Substitutions in a minibinder against the manganese transport regulator

The target was the manganese transport regulator from Bacillota.

Target sequence: MEKKKGFYTLKGYQKGEPESMTASMEDYLEMICRLLLSEEVVRVSQLALMLHVQPSSASKMVKNLKDDGYLLSERYGYIRLTDKGKHAGDYLLFRHDILNRFLCLINQSEDELEQVEKIEHFINKETVYNIEKFLEQHEK

Starting binder sequence: GEPFDPDLYEARAREIARRAREDPEAARRAHRAMLAYVGDDPIGQYLVAFFQDLVQNGADEESLKDALADVLDRIPPGERMEFLRELLQ

Backbone model:
């Protein structure tokens, strides 16, 4: 059956699909990757501060990311990315950059970061790569 | 002072976290000591509040141990052993 026949809400479209990373998991992983660009180490307290979340929420999410194989614990409360975590995080940073460049191109603006934060979790990987190809043809 | 031993600090931090999780009086002593040793340091005060929120919300021992490590980093190195000793009495 073609998906074009029905029109559903978001919940309708999500039925039957296994859940991957949630938007919240992506925000944490993206923040960890960004912090590691300028810091040698990352701790849960930094994530809570930067993401504006409660300590217990950050602690639980970091545990979930560790359980899912994205993070490892080190001594003194330090967090590291696994290879899985780094690959996922690199994609998230790439997606963020591609969407910002795309919106800047079509809006003739210099940054669209707030809008990107609002939508990026809902743009699938194939669309991001197609946007990249579009940008290569039109940013010349 | 004593040579730095990562395993000793890890073990002491874990024991303090365990006690704070299981014994409300130990948690209160830890909170008081943390505030005293970080003083007026705004980052230290945030980290003490971070630890306390985890205690109040029943965080596991590992989470508390990690949060304690954050607080320790805000305590002057020469005072860290006395701080740990005070909490392990």
């Amino acid at each position: 059956m073609e998906k074009k026949k029905g029109f559903y809400t978001l919940k309708g479209y999500q039925k039957g699909e296994p859940e991957s990373m949630t938007a919240s998991m992506e925000d944490y992983l993206e923040m960890i990757c960004r912090l590691l660009l300028s810091e040698e180490v990352v701790r849960v307290s930094q994530l809570a501060l930067m993401l504006h979340v409660q300590p217990s929420s950050a602690s639980k999410m970091v545990k979930n990311l560790k359980d899912d194989g994205y993070l490892l614990s080190e001594r003194y409360g330090y967090i590291r990315l696994t290879d899985k975590g780094k690959h996922a995080g690199d994609y998230l940073l790439f997606r963020h950059d591609i969407l910002n460049r795309f919106l800047c191109l079509i809006n003739q603006s210099e940054d669209e970061l707030e809008q990107v934060e609002k939508i990026e979790h809902f743009i699938n990987k194939e669309t991001v790569y197609n946007i990249e190809k579009f940008l290569e043809q039109h940013e010349k | 002072g004593e040579p730095f031993d990562p395993d000793l600090y890890e073990a002491r931090a874990r024991e303090i976290a365990r006690r704070a999780r299981e014994d409300p009086e130990a948690a209160r002593r830890a909170h008081r000591a943390m505030l005293a040793y970080v003083g007026d340091d705004p980052i230290g005060q945030y980290l003490v509040a971070f630890f306390q929120d985890l205690v109040q919300n029943g965080a596991d021992e590992e989470s508390l141990k990690d949060a304690l490590a954050d607080v320790l980093d805000r305590i002057p190195p020469g005072e860290r052993m006395e701080f740990l000793r005070e909490l392990l009495q």

Every structure and every effect on binding described here was predicted by computation, not measured.

The mutant F4D+F50L+D70M was predicted to bind much more weakly than its parent, the starting design. In the parent, F4 lay against target Y76, F50 rested on target V44, S45, A48 and P55, and D70 formed a salt bridge with target R43 and a hydrogen bond with target S45. The mutant could not be placed reliably on the target. Leucine covers less surface than phenylalanine and methionine cannot form a salt bridge, so several losses may have added up.

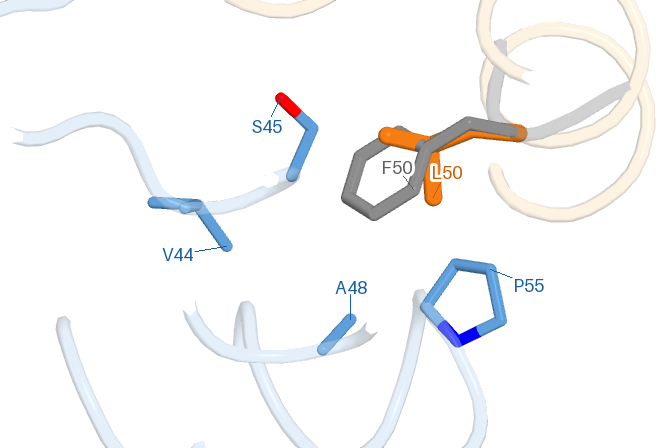
F50L laid onto the parent's pose near target V44, S45, A48 and P55, with the old side chain gray, the new one orange and target residues blue. Only one of the repeated predictions is pictured each time, with dashes for its possible hydrogen bonds; the discussion ignores those that don't recur across predictions.

With F50M+D70Y, the modelled interaction also became much weaker, and no dependable complex emerged. Methionine kept position 50 hydrophobic but lacked a flat ring, while tyrosine put a bulky, neutral group where D70 had paired with the positive charge of target R43. Either could have been responsible.

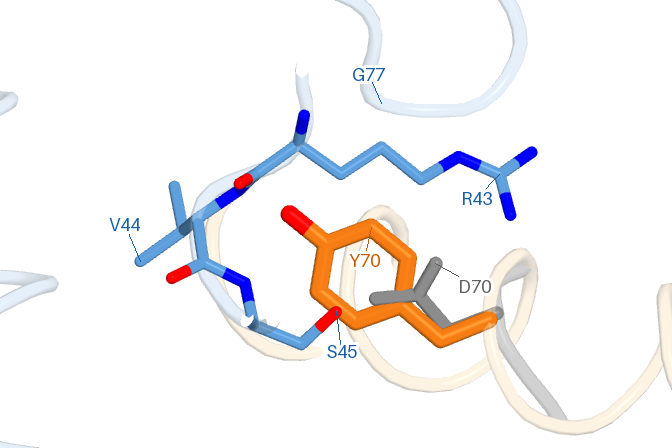
D70Y laid onto the parent's pose, with target R43, V44, S45 and G77.

F4A+Y46L+D60N brought a large fall in predicted binding. Binder Y46, on helix 3, had hydrogen bonded to the backbone of target S45 and leaned on target L49, and a leucine side chain cannot make such a bond. The mutant also gave up the F4 ring beside target Y76 and the charge of D60, which only grazed target K63. Its position on the target was too uncertain to tell these effects apart.

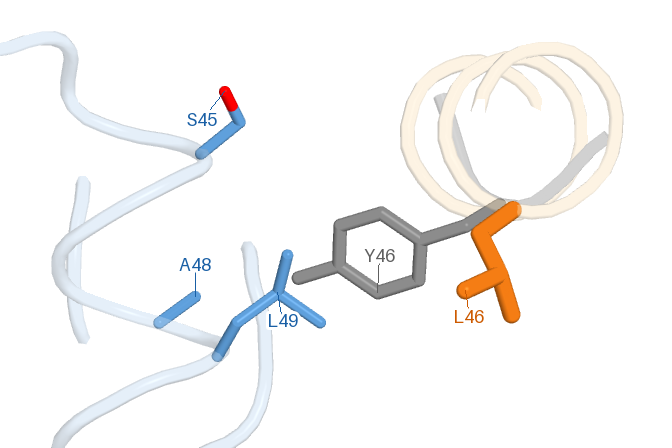
Y46L beside target S45, A48 and L49.

Y46M+D66L+D70E was likewise predicted to bind far more weakly, with no clear binding arrangement. Methionine removed the Y46 hydroxyl, and leucine replaced an acid on helix 4 that had sat against target G77. D70E kept the negative charge but lengthened the side chain, which may have fitted poorly between target R43 and S45.

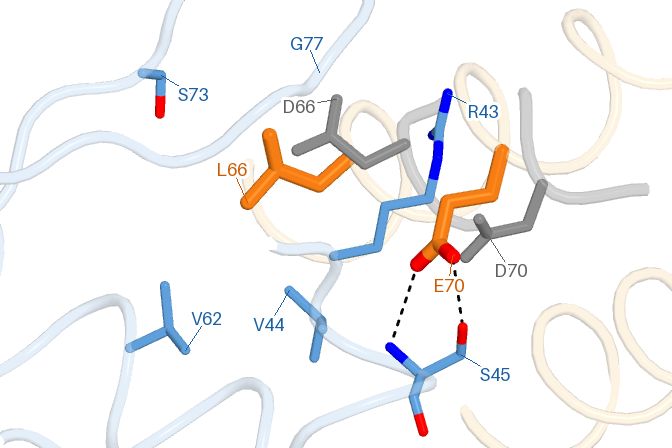
D70E and D66L with target R43, V44, S45, V62, S73 and G77.

For E10I+S63N+D66N, the modelled interaction was weaker. In the parent, E10 had brushed target Y76, S63 had hydrogen bonded to target S59, and D66 had touched target G77. The substitutions removed negative charge on the side facing several basic target residues, a possible cause, but the mutant's placement was too uncertain to show new contacts.

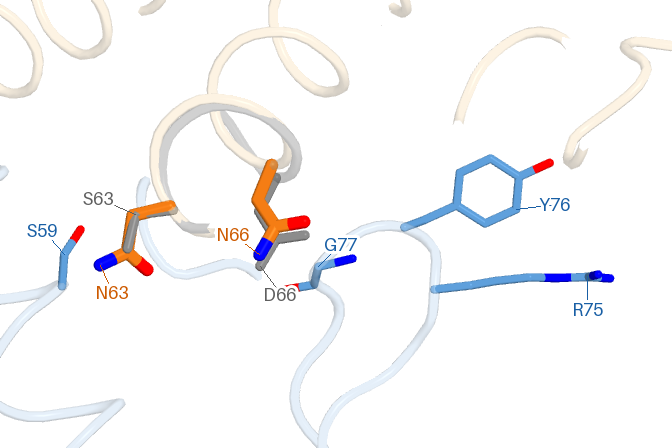
D66N and S63N near target S59, R75, Y76 and G77.

The mutant F50L+L54H was predicted to bind much more weakly. F50 and L54 lay one turn apart on helix 3 and both touched target P55, with L54 also reaching target S56. Shrinking one and making the other more polar probably spoiled this shared hydrophobic patch, although no trustworthy complex was available to confirm it.

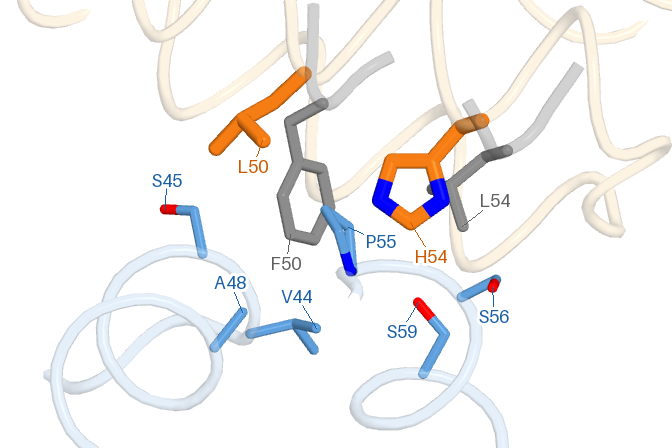
F50L and L54H with target V44, S45, A48, P55, S56 and S59.

Predicted binding dropped steeply for F50L+D66K as well, and the mutant found no well-defined position. Besides losing the F50 ring, it reversed the charge next to target G77, in a region where target K66 might repel a lysine. F50L had again appeared in a much weaker mutant, but never by itself, so its own cost remained uncertain.

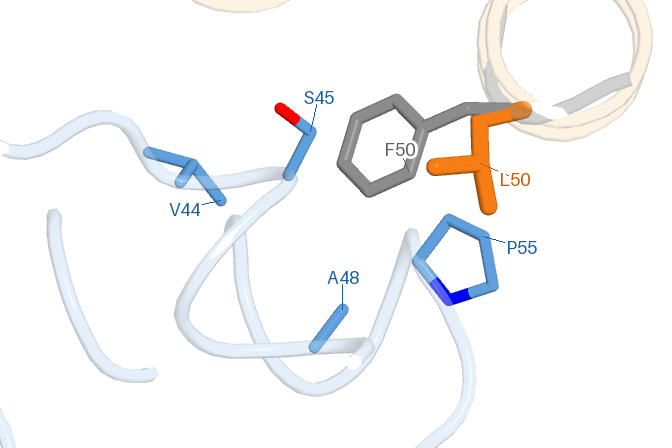
F50L laid onto the parent's pose against target V44, S45, A48 and P55.

The single substitution I43R was predicted to bind more tightly, and this mutant became the parent. Binder I43, on helix 3, had made no lasting contact with the target, whereas the arginine just reached target Q46. Elsewhere, binder Y9 came to rest on target Y76. A long, polar side chain plausibly suited this edge of the interface, though such light contact explained the gain only in part.

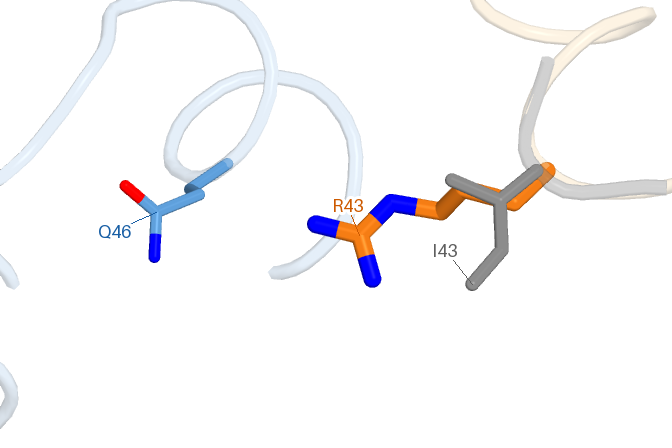
Binder I43R next to target Q46.

D7W+F50R+L54M made the modelled interaction far weaker than that of the new parent and left the complex poorly defined. Tryptophan could not keep the salt bridge between D7, on helix 1, and target R75. Arginine brought a charge to the largely nonpolar surface that F50 had covered, which was probably costly, and methionine changed the shape presented to target P55 and S56.

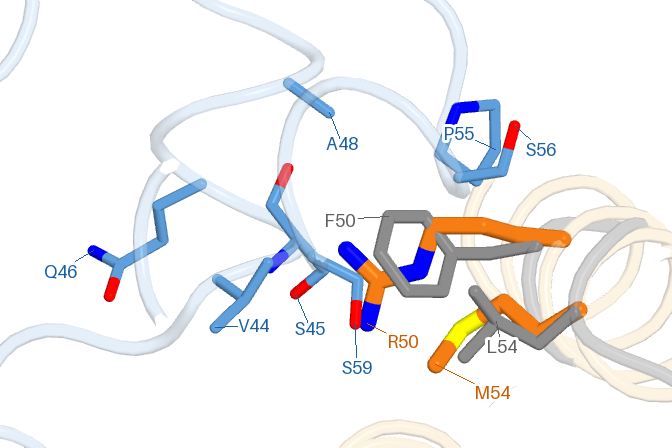
F50R and L54M laid onto the parent's pose, with target V44, S45, Q46, A48, P55, S56 and S59.

F4D+D53N+L54A was predicted to bind more weakly. N53 did what D53 had done, lying against target P55 and hydrogen bonding to the backbone of target S56. However, D4 no longer held target Y76, A54 fell short of target P55 and S56, and binder S63 lost its hydrogen bond to target S59. New contacts of binder P3 with target Y76 and binder E10 with target R75 did not compensate. Lost packing seemed a likelier cause than the lost charge at position 53.

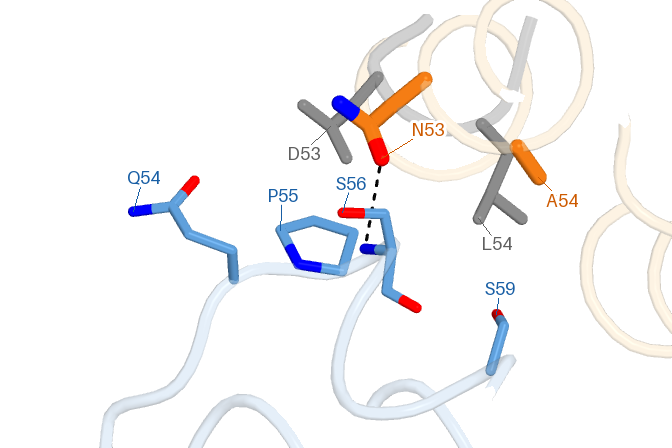
D53N and L54A with target Q54, P55, S56 and S59.

D60E left predicted binding essentially unchanged, and the parent was kept. In the loop between helices 3 and 4, the longer glutamate lay against target K63, which the aspartate had only skimmed. Closer contact between exposed, flexible side chains apparently added little, even with opposite charges.

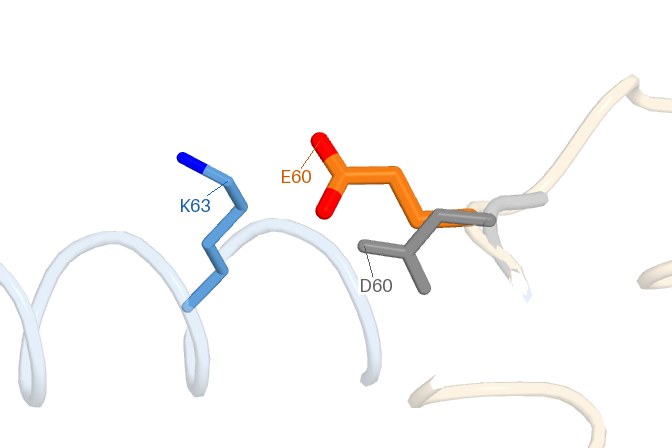
D60E beside target K63.

With D53F+N57E, the modelled interaction weakened greatly. F53 touched target Q54 and P55 but could not keep the hydrogen bond that D53 had made to the backbone of target S56. E57 lay against target S56 much as N57 had. Extra nonpolar contact seemed a poor exchange for that backbone bond, although the added charge at position 57 may also have mattered.

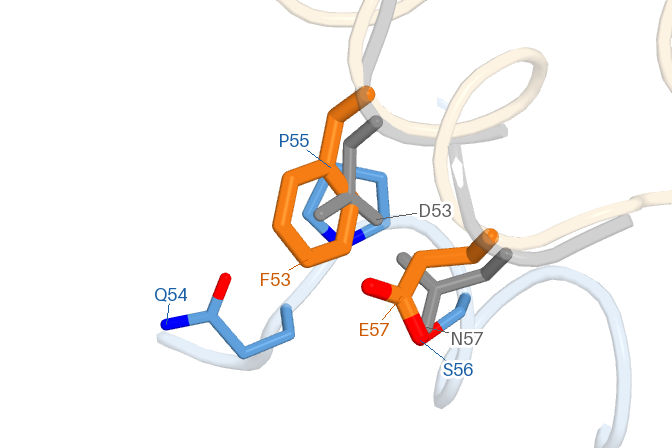
D53F and N57E with target Q54, P55 and S56.

The mutant F4M+A69F was predicted to bind more tightly and became the parent, still carrying I43R. On helix 4, A69 had touched only target Y76, while the larger F69 covered both Y76 and G77. Glycine has no side chain, which may have left room for the ring. M4 lost the contact F4 had made with target Y76, and binder P6 settled against target R75. The contacts pointed to A69F as the likelier source of the gain, though it was not tested alone, and showed that the F4 ring was dispensable in this setting.

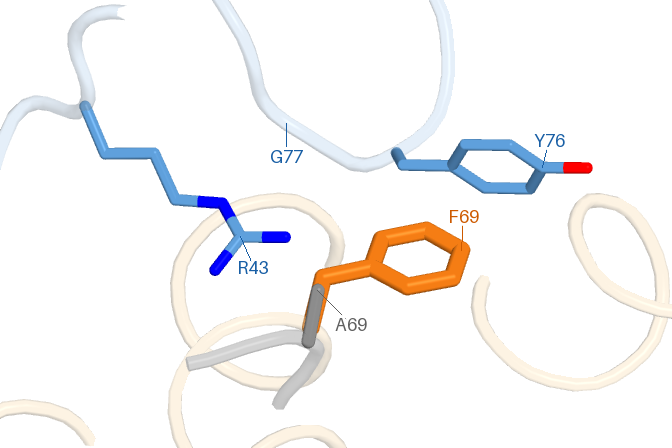
A69F with target R43, Y76 and G77.

On its own, L54Q made the modelled interaction much weaker. Glutamine stayed against target P55 and gained a hydrogen bond to target S59, but lost the leucine's contact with target S56. Binder S63 no longer bonded to target S59, and a salt bridge that the parent made between binder D66 and target K66 disappeared. This site appeared to need the nonpolar shape of leucine more than another hydrogen bond, in keeping with the earlier mutants at position 54.

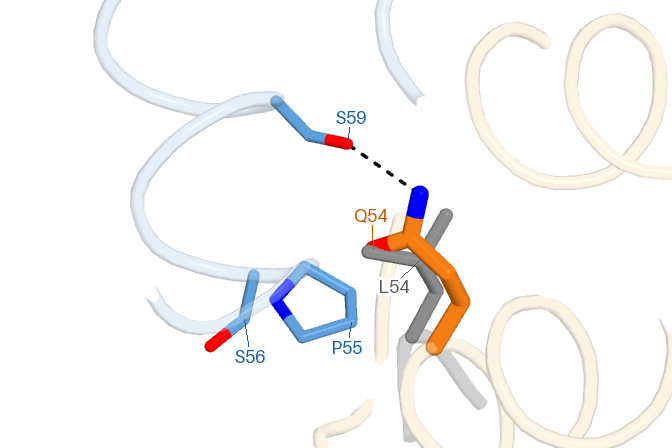
L54Q with target P55, S56 and S59.

R43M+F50W+E62R was predicted to bind far more weakly, and its place on the target could not be established. In the parent, binder R43 had lightly touched target S45, Q46 and L49, and E62 had just reached target S73. Tryptophan kept position 50 aromatic but may have been too large for the space between target V44 and P55. The accompanying charge changes left that explanation tentative.

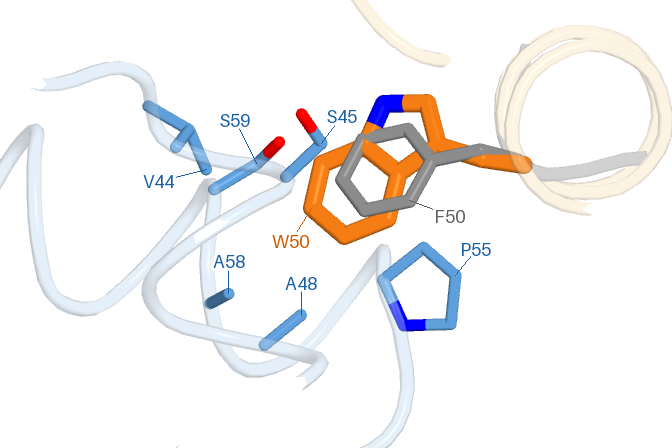
F50W with target V44, S45, A48, P55, A58 and S59.

Predicted binding was weaker for P6E+R43E. P6 had simply lain against target R75, whereas E6 formed a salt bridge with it, touched target Y76 and hydrogen bonded to that residue through the backbone. Binder F69 also gained a backbone hydrogen bond to target R43. Against this, binder E43 lost the arginine's light contacts around target Q46, and binder Y9 left target Y76. Reversing the charge at binder position 43 may have outweighed the new bonds, or losing proline may have unsettled helix 1.

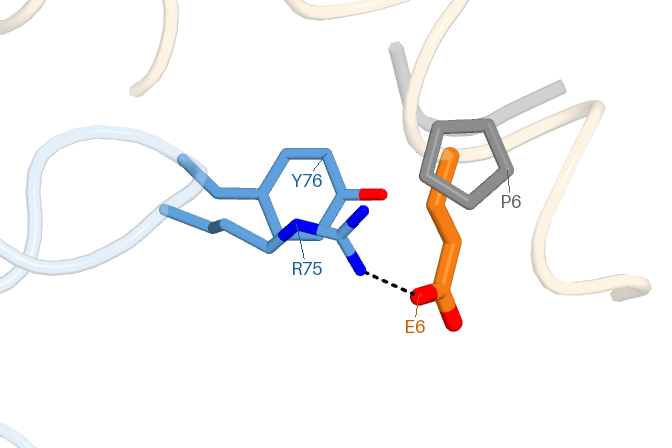
P6E with target R75 and Y76.

Y9D+L47V+I75V was predicted to bind more tightly and replaced the parent. D9 lay against target Y76 as Y9 had, V47 only grazed target S45 as L47 had, and neither residue at binder position 75 held a contact with the target. The differences arose elsewhere: binder P6 reached target Y76, and binder Y46 gained packing on target S45 and a hydrogen bond to the backbone of target L49, while the bond from binder S63 to target S59 was lost. Smaller side chains may have let the binder settle differently, but no single substitution could be credited.

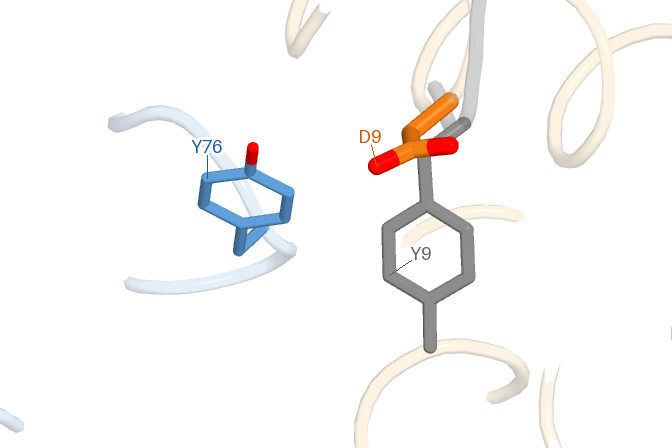
Y9D next to target Y76.

The best design overall was this mutant, which carried F4M+Y9D+I43R+L47V+A69F+I75V. It had a confidently modelled interface and was predicted to bind much more tightly than the starting design.

Final binder sequence: GEPMDPDLDEARAREIARRAREDPEAARRAHRAMLAYVGDDPRGQYVVAFFQDLVQNGADEESLKDALFDVLDRVPPGERMEFLRELLQ

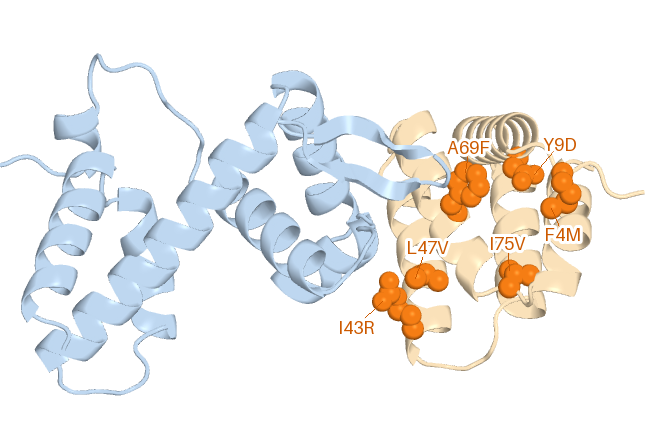
The whole final complex, with the target pale blue, the binder pale orange and side chains that differ from the start shown as orange spheres.

The predictions favored a hydrophobic center on binder helix 3, with F50 over target V44, S45, A48 and P55, and L54 against target P55 and S56. The evidence was most direct for leucine at 54. Every replacement of F50 came in a much weaker mutant, but always alongside other substitutions. Around this center they favored hydrogen-bonding side chains: Y46 for the backbone of target S45 and L49, a small polar residue such as D53 for the backbone of target S56, and arginine at binder position 43, which bonded to target S45 in the final model.

On helix 4, the favored pattern was an aromatic F69 over target Y76 and G77, flanked by acids. Binder D66 paired with target K66, D73 paired with target R43, and D70 lay against target R43 while bonding to target S45. Binder P6, D9 and E10 surrounded target Y76 from helix 1. The F4 ring and the S63 hydrogen bond could be spared, and a longer acid at 60 offered no predicted benefit. The predictions argued against a polar or very small residue at 54 and, less directly, against replacing F50 or D70, giving up the backbone bonds of Y46 and D53, or putting an acid at binder position 43.